# Mutating a nanobody against a Saprospiraceae host attachment protein

Target, the host attachment protein of a Saprospiraceae bacterium: MEKKAGVWIDKKKAQLVTFSGENVNIKILESGIETFHPKGGTRSKDVFGPVITVKEKTYLEKEKRQHKKFFEEIFTAIKSMDYLVIMGPALMKKELAKFIDNVNGPKPELLDVQSADSMTENQIVAEIKKAFRHF

Starting nanobody, numbered sequentially along its chain: QVQLQESGGGLVQPGGSLRLSCAASGRIPRNSRYSWFRQAPGKEREFVATALKRPGYIFYADSVQGRFTVSRDNAKNTVYLQMNSLKPEDTAVYYCAIRDLLSDSPDYTYWGQGTQVTVSS

Predicted complex (target, then binder):
């Protein structure tokens, strides 16, 4: 029996749905990603000066590492599956898809990446089931 | 830029068989999904089958299930559609299409020009 997984993901969390025979298993992973926006209340033209540039570069590197850690945790939970569908409201679904595409070794085959707003647990399960029936 | 070229269409008697090919060239997206569609005169284009990299997961439209077989040669960037037990209802222009799974659009981005399949006695 082929093993199927679906992931609904945004910047705050991922909801992982796996199918094992008749059982549906749901796991929620918090991203731990911090949102940082340099304060531009004065609209300074020197926001990107040498000191601000170093601070911004450090923040971008931290965010990149947080995204990688989040995606690694997701992959660990689904790496044994045969097929994968990814959903979400924004860019995280495609970033996760790119991350998984770059993983070497055994991994599920990505069937689809779909736009999906926030949903209840039951709605997520239904949408993932629908995705595995349609292309 | 991706180019798709279908071939293998033709005229066949009911119960007969045809094998279609779709060769892809150009800058093929890494996360590509290949699919076959068909369009009969006066009808909307309909899904026929999709081929994935893994050989064990293939979707077929109910109308062709058990009669059509899809295969994919990843090294040649080519998808095949083996059509057996053909019926007059299978008469259509058959299209190959590729969807880039990482595109913003849910639609197939690249389409071939199609190959005519006619099932008639």
């Amino acid at each position: 029996m082929e093993k199927k997984a679906g992931v609904w993901i945004d910047k705050k969390k991922a909801q992982l749905v796996t199918f094992s025979g008749e059982n549906v298993n749901i796991k929620i992973l918090e991203s731990g990603i911090e949102t940082f926006h340099p304060k531009g209340g004065t609209r300074s033209k020197d926001v990107f000066g040498p000191v601000i540039t170093v601070k911004e570069k450090t923040y971008l590197e931290k965010e990149k590492r947080q995204h990688k850690k989040f995606f690694e945790e997701i992959f660990t939970a689904i790496k044994s599956m045969d097929y994968l569908v990814i959903m979400g409201p924004a860019l995280m679904k495609k970033e996760l898809a790119k991350f998984i595409d770059n993983v070497n070794g055994p991994k599920p085959e990505l069937l689809d990446v779909q736009s999906a707003d926030s949903m209840t647990e039951n709605q997520i399960v239904a949408e993932i089931k629908k995705a595995f029936r349609h292309f | 830029q991706v180019q798709l070229q279908e071939s293998g269409g033709g005229l066949v008697q009911p119960g007969g068989s045809l094998r279609l090919s779709c060769a892809a060239s150009g800058r093929i997206p890494r996360n590509s999904r290949y699919s076959w569609f068909r369009q009969a005169p006066g009808k909307e284009r309909e899904f026929v089958a999709t081929a994935l990299k893994r050989p064990g997961y293939i979707f077929y439209a109910d109308s062709v299930q058990g009669r059509f077989t899809v295969s994919r040669d990843n090294a040649k960037n080519t998808v095949y559609l083996q059509m057996n037990s053909l019926k007059p209802e299978d008469t259509a222009v058959y299209y190959c299409a590729i969807r880039d799974l990482l595109s913003d659009s849910p639609d197939y981005t690249y389409w071939g020009q199609g190959t005519q399949v006619t099932v008639s006695s």

All structures here were predicted, and every verdict on binding comes from scoring those modelled interfaces rather than from measurement.

## R54Y+Y57F

R54Y+Y57F, in CDR2, was predicted to weaken binding. In the parent, R54 formed a salt bridge with target D82, while Y57 lay against target K4, Y83, L111 and F135 and hydrogen-bonded to the F132 backbone. The mutations removed a charge and a hydroxyl, and the design could not be placed reliably.

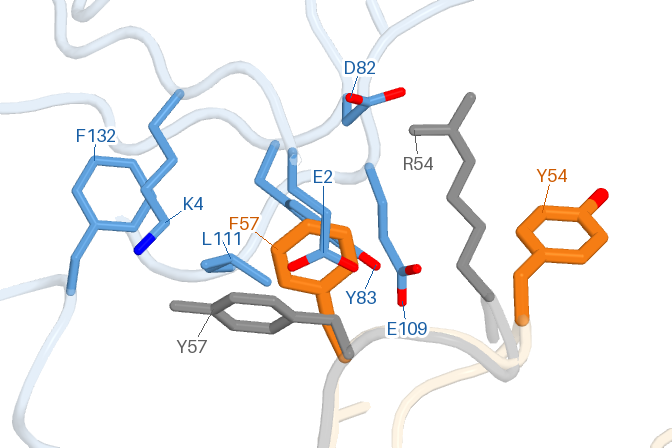
R54Y+Y57F overlaid on the parent's pose near target D82, Y83 and F132, with old side chains gray, new ones orange and target residues blue. Throughout, dashed lines are the polar contacts of just the one model drawn; the description keeps to bonds found in a majority of the models.

## R33S+Y57M

R33S+Y57M was far inferior by the score. R33, in CDR1, had hydrogen-bonded to the backbone of target L111 and rested against F135. Serine is probably too short for that, and methionine lacks the ring and hydroxyl of Y57. With no dependable model of the complex, the two effects could not be separated.

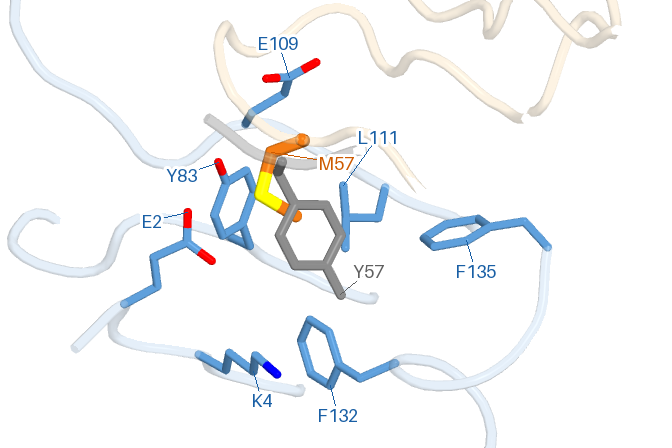
Y57M superimposed on the parent's pose beside target K4, Y83, L111 and F135.

## R54E

R54E alone was expected to give a weaker binder. Its docking was uncertain, but the arginine had sat against target D82 and E109, where a glutamate would probably be repelled.

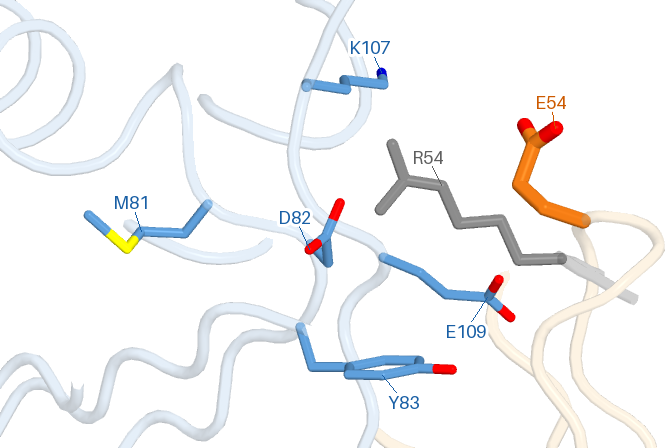
R54E with target D82, Y83 and E109.

## L101F

L101F, in CDR3, was predicted to strengthen binding greatly and became the parent. Leucine had touched target L110 and L111; phenylalanine kept both and extended to D112 and V113, suggesting that the larger ring covered this surface better. The neighbouring binder residue L102 took over a backbone hydrogen bond to target K94 from S103, and binder N31 lost its hydrogen bond to target D101.

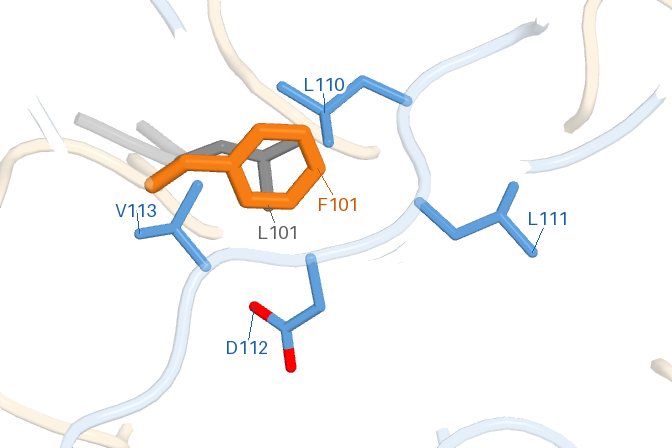
L101F alongside target L110, L111, D112 and V113.

## Y57K

Y57K was predicted to be tolerated, scoring about level with the parent, and was not kept. In this parent Y57 no longer made persistent contact with the target, which may explain the indifference. Lysine only grazed target E2, and a salt bridge between binder R33 and target D112 disappeared.

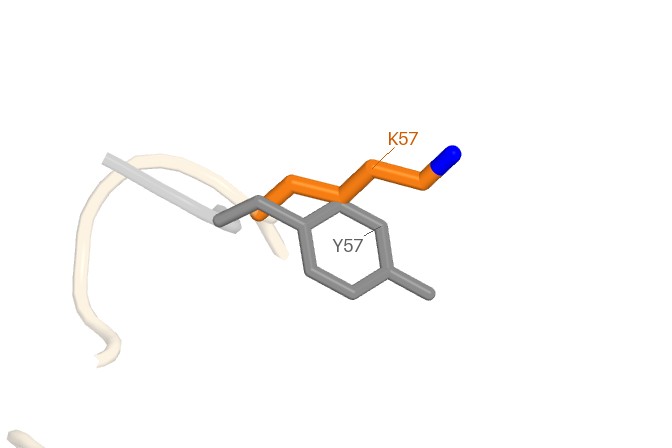
Y57K, with no target residue near enough to draw.

## R33M+R54Y

R33M+R54Y was predicted to be severely damaging. The parent's R33 paired with target D112 and its R54 with target D82, and both hydrogen-bonded to the target backbone. Neither replacement can form a salt bridge, a plausible reason why no trustworthy pose emerged.

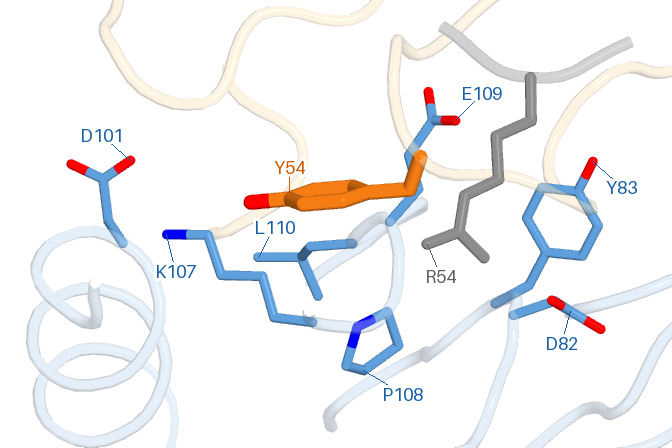
R54Y laid onto the parent's pose near target D82, Y83, K107 and E109.

## K53N

K53N, in CDR2, was inferior by the score. Asparagine preserved both the backbone hydrogen bond and the packing with target E109, though CDR3 lost hydrogen bonds to target V113 and contact with K98. Removing a positive charge beside E109 may have mattered, but the local contacts offered no clear explanation.

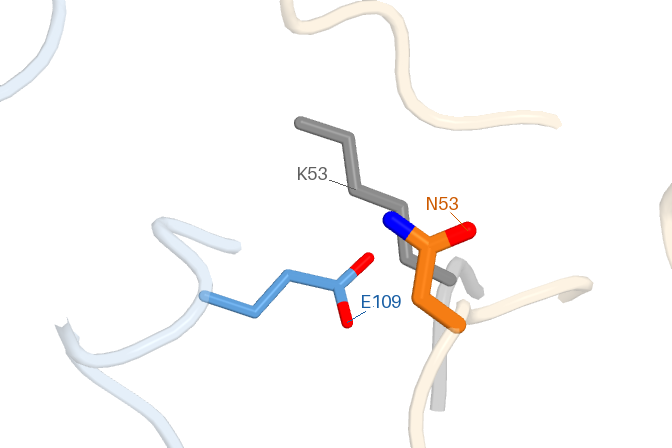
K53N next to target E109.

## N31L+L52F+R54K

N31L+L52F+R54K was expected to be a much stronger binder, and all three mutations were carried forward. In CDR1, N31 had touched only target D101, whereas leucine also lay against A97 and K98, a helical surface whose methyl and methylene groups suit a nonpolar partner. F52 retained the leucine's contacts with target E109 and L111 and exchanged Y83 for F135.

K54 kept the hydrogen bonds to the target D82 and K107 backbones, though not the salt bridge. Binder Y108 also came to rest on target F135. No single mutation could be credited with the gain.

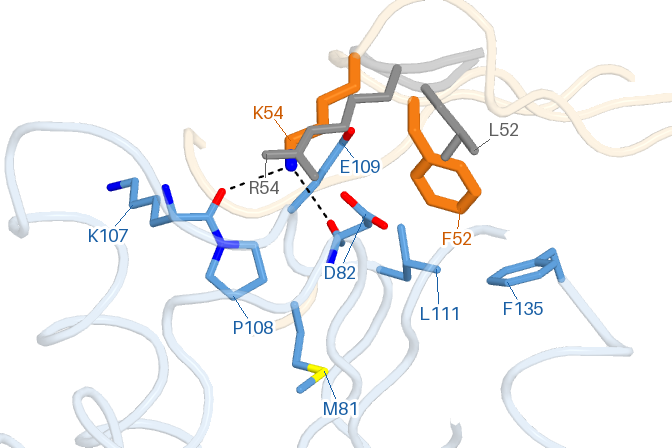
L52F and R54K among target D82, K107, E109, L111 and F135.

## I58G

I58G, in CDR2, was predicted to weaken binding. Neither residue touched the target consistently, but binder Y108 lost its contact with target F135. The effect was presumably indirect, perhaps because glycine loosened the strand.

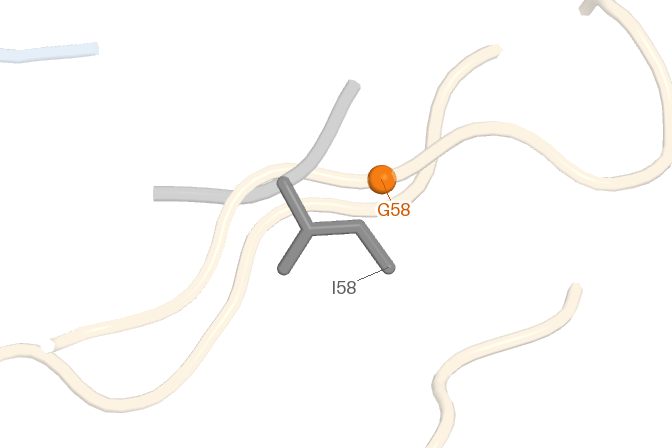
I58G, with no target residue within drawing range.

## K53R+Y57K+R99Y

K53R+Y57K+R99Y was expected to be a weaker binder. R53 kept the backbone hydrogen bond to target E109, while K57 gave up the tyrosine's contact with target Y83. In CDR3, R99 had formed a salt bridge with target D112 and a hydrogen bond to the V113 backbone; tyrosine merely brushed D112. That loss was a likely contributor, although binder F52 and Y108 also left target F135.

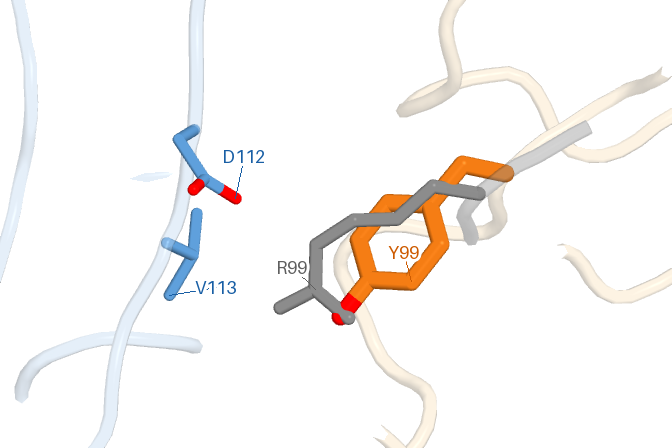
R99Y beside target D112 and V113.

## R99I

By the score, R99I was far inferior. Isoleucine lost the arginine's hold on target D112 and V113, and binder contacts with target K98, K107 and F135 also lapsed. This isolated mutation suggested that the site needs a long, positively charged hydrogen-bond donor.

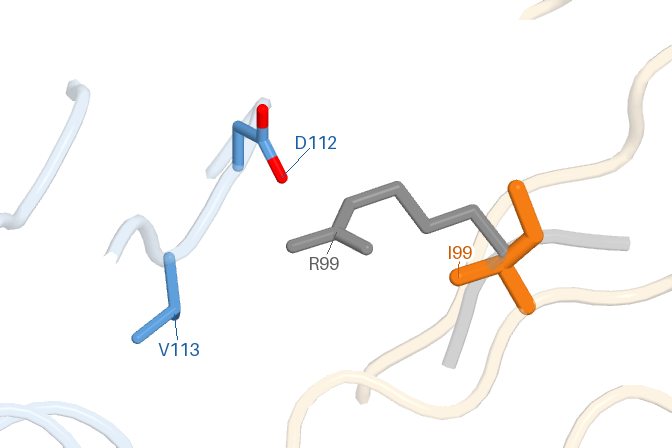
R99I with target D112 and V113.

## L31R

L31R was predicted to weaken binding sharply. Arginine gained a salt bridge with target D101 and still touched K98, but lost the leucine's contact with A97. Nonpolar coverage of this helix seemed to be worth more than an ion pair, particularly one bringing positive charge close to K98.

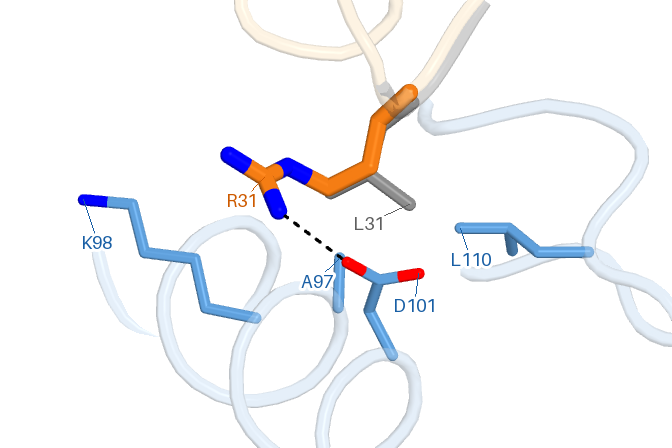
L31R against target A97, K98 and D101.

## Y57K+D107G

Y57K+D107G was predicted to be advantageous and became the parent. Binder Y57 had touched target Y83, but neither K57 nor the old or new residue at CDR3 position 107 made lasting contact. Instead, binder I58 settled against target K4 and Y83, and K54 formed a salt bridge with target D82, while F52 left F135.

Making the nanobody more positive may have helped at this rather acidic site. Y57K alone had been neutral, but on a different parent, so the gain could not be assigned to D107G.

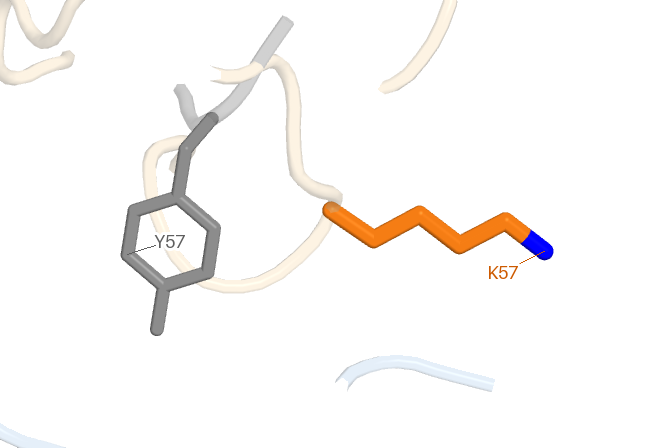
Y57K, with the previous binder laid onto the new pose and no target residue close enough to show.

## L102Y

L102Y, in CDR3, gave an expected weaker binder. Tyrosine kept the leucine's packing and backbone hydrogen bond with target K94, while binder L31 lost contact with target K98. The bulkier ring added no contact and may have disturbed the fit along the helix.

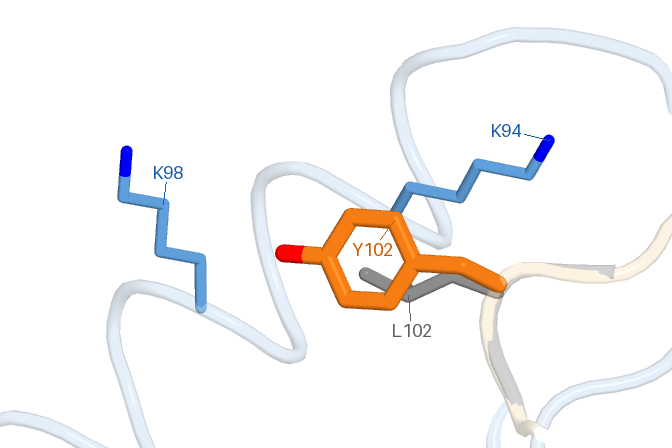
L102Y near target K94 and K98.

## P55T+Y108W

P55T+Y108W was predicted to be highly damaging. In CDR2, the P55 backbone had hydrogen-bonded to target Y83, whereas threonine engaged E109. In CDR3, tryptophan lost the tyrosine's contact with target F135. Binder F47 also left F135, and the salt bridge from binder R33 to target D112 broke. Either a less constrained CDR2 or the larger ring could have shifted the interface.

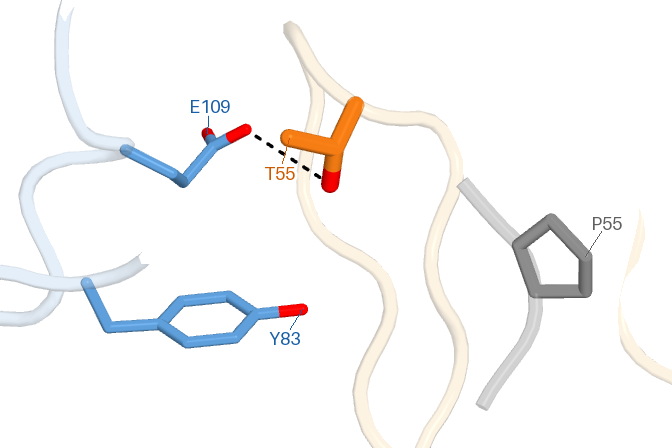
P55T with target Y83 and E109, the previous binder overlaid on the new pose.

## F59V+R99N

F59V+R99N was far inferior by the score. F59, in CDR2, had spanned target Y83, L111 and F135, while valine reached only F135. N99 scarcely met target D112, forfeiting the salt bridge and the hydrogen bond to V113. New contacts from binder F52, K54 and K57 did not compensate. The result agreed with R99I but left the separate cost of F59V unknown.

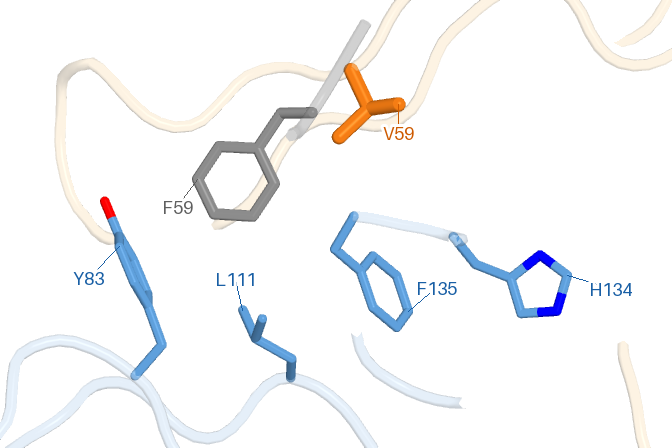
F59V facing target Y83, L111, H134 and F135.

## The resulting design

The best design carried N31L+L52F+R54K+Y57K+L101F+D107G. It was predicted to bind far more strongly than the starting nanobody, with a confidently modelled interface.

Final sequence: QVQLQESGGGLVQPGGSLRLSCAASGRIPRLSRYSWFRQAPGKEREFVATAFKKPGKIFYADSVQGRFTVSRDNAKNTVYLQMNSLKPEDTAVYYCAIRDFLSDSPGYTYWGQGTQVTVSS

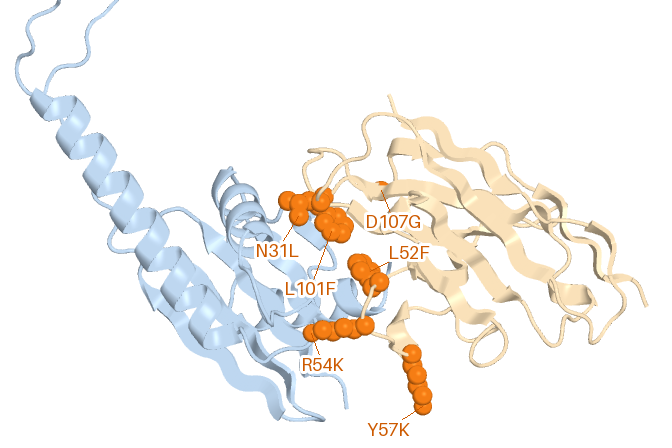
The whole final complex, with the target pale blue, the binder pale orange and side chains that differ from the start as orange spheres.

## What this target wants from a binder

The predictions favored positive side chains facing the target's acidic residues: binder R99 at D112, and lysine or arginine at binder position 54 near D82. Binder R33 also paired with D112, although it was never mutated alone. Binder K53 was preferred to asparagine beside target E109.

They also favored well-fitted nonpolar groups: binder F101 along target L110 to V113, L31 on the helix at A97 and K98, and L102 rather than tyrosine at K94. Binder F52, F59 and Y108 covered the patch around target L111 and F135, though their individual contributions were not isolated. Position 57 accepted lysine once L101F was present.

The changes to avoid, by these predictions, were an acid at binder position 54, an uncharged residue at 99, arginine at 31 despite its salt bridge, and glycine at 58, even though that position had no steady target contact when it was mutated.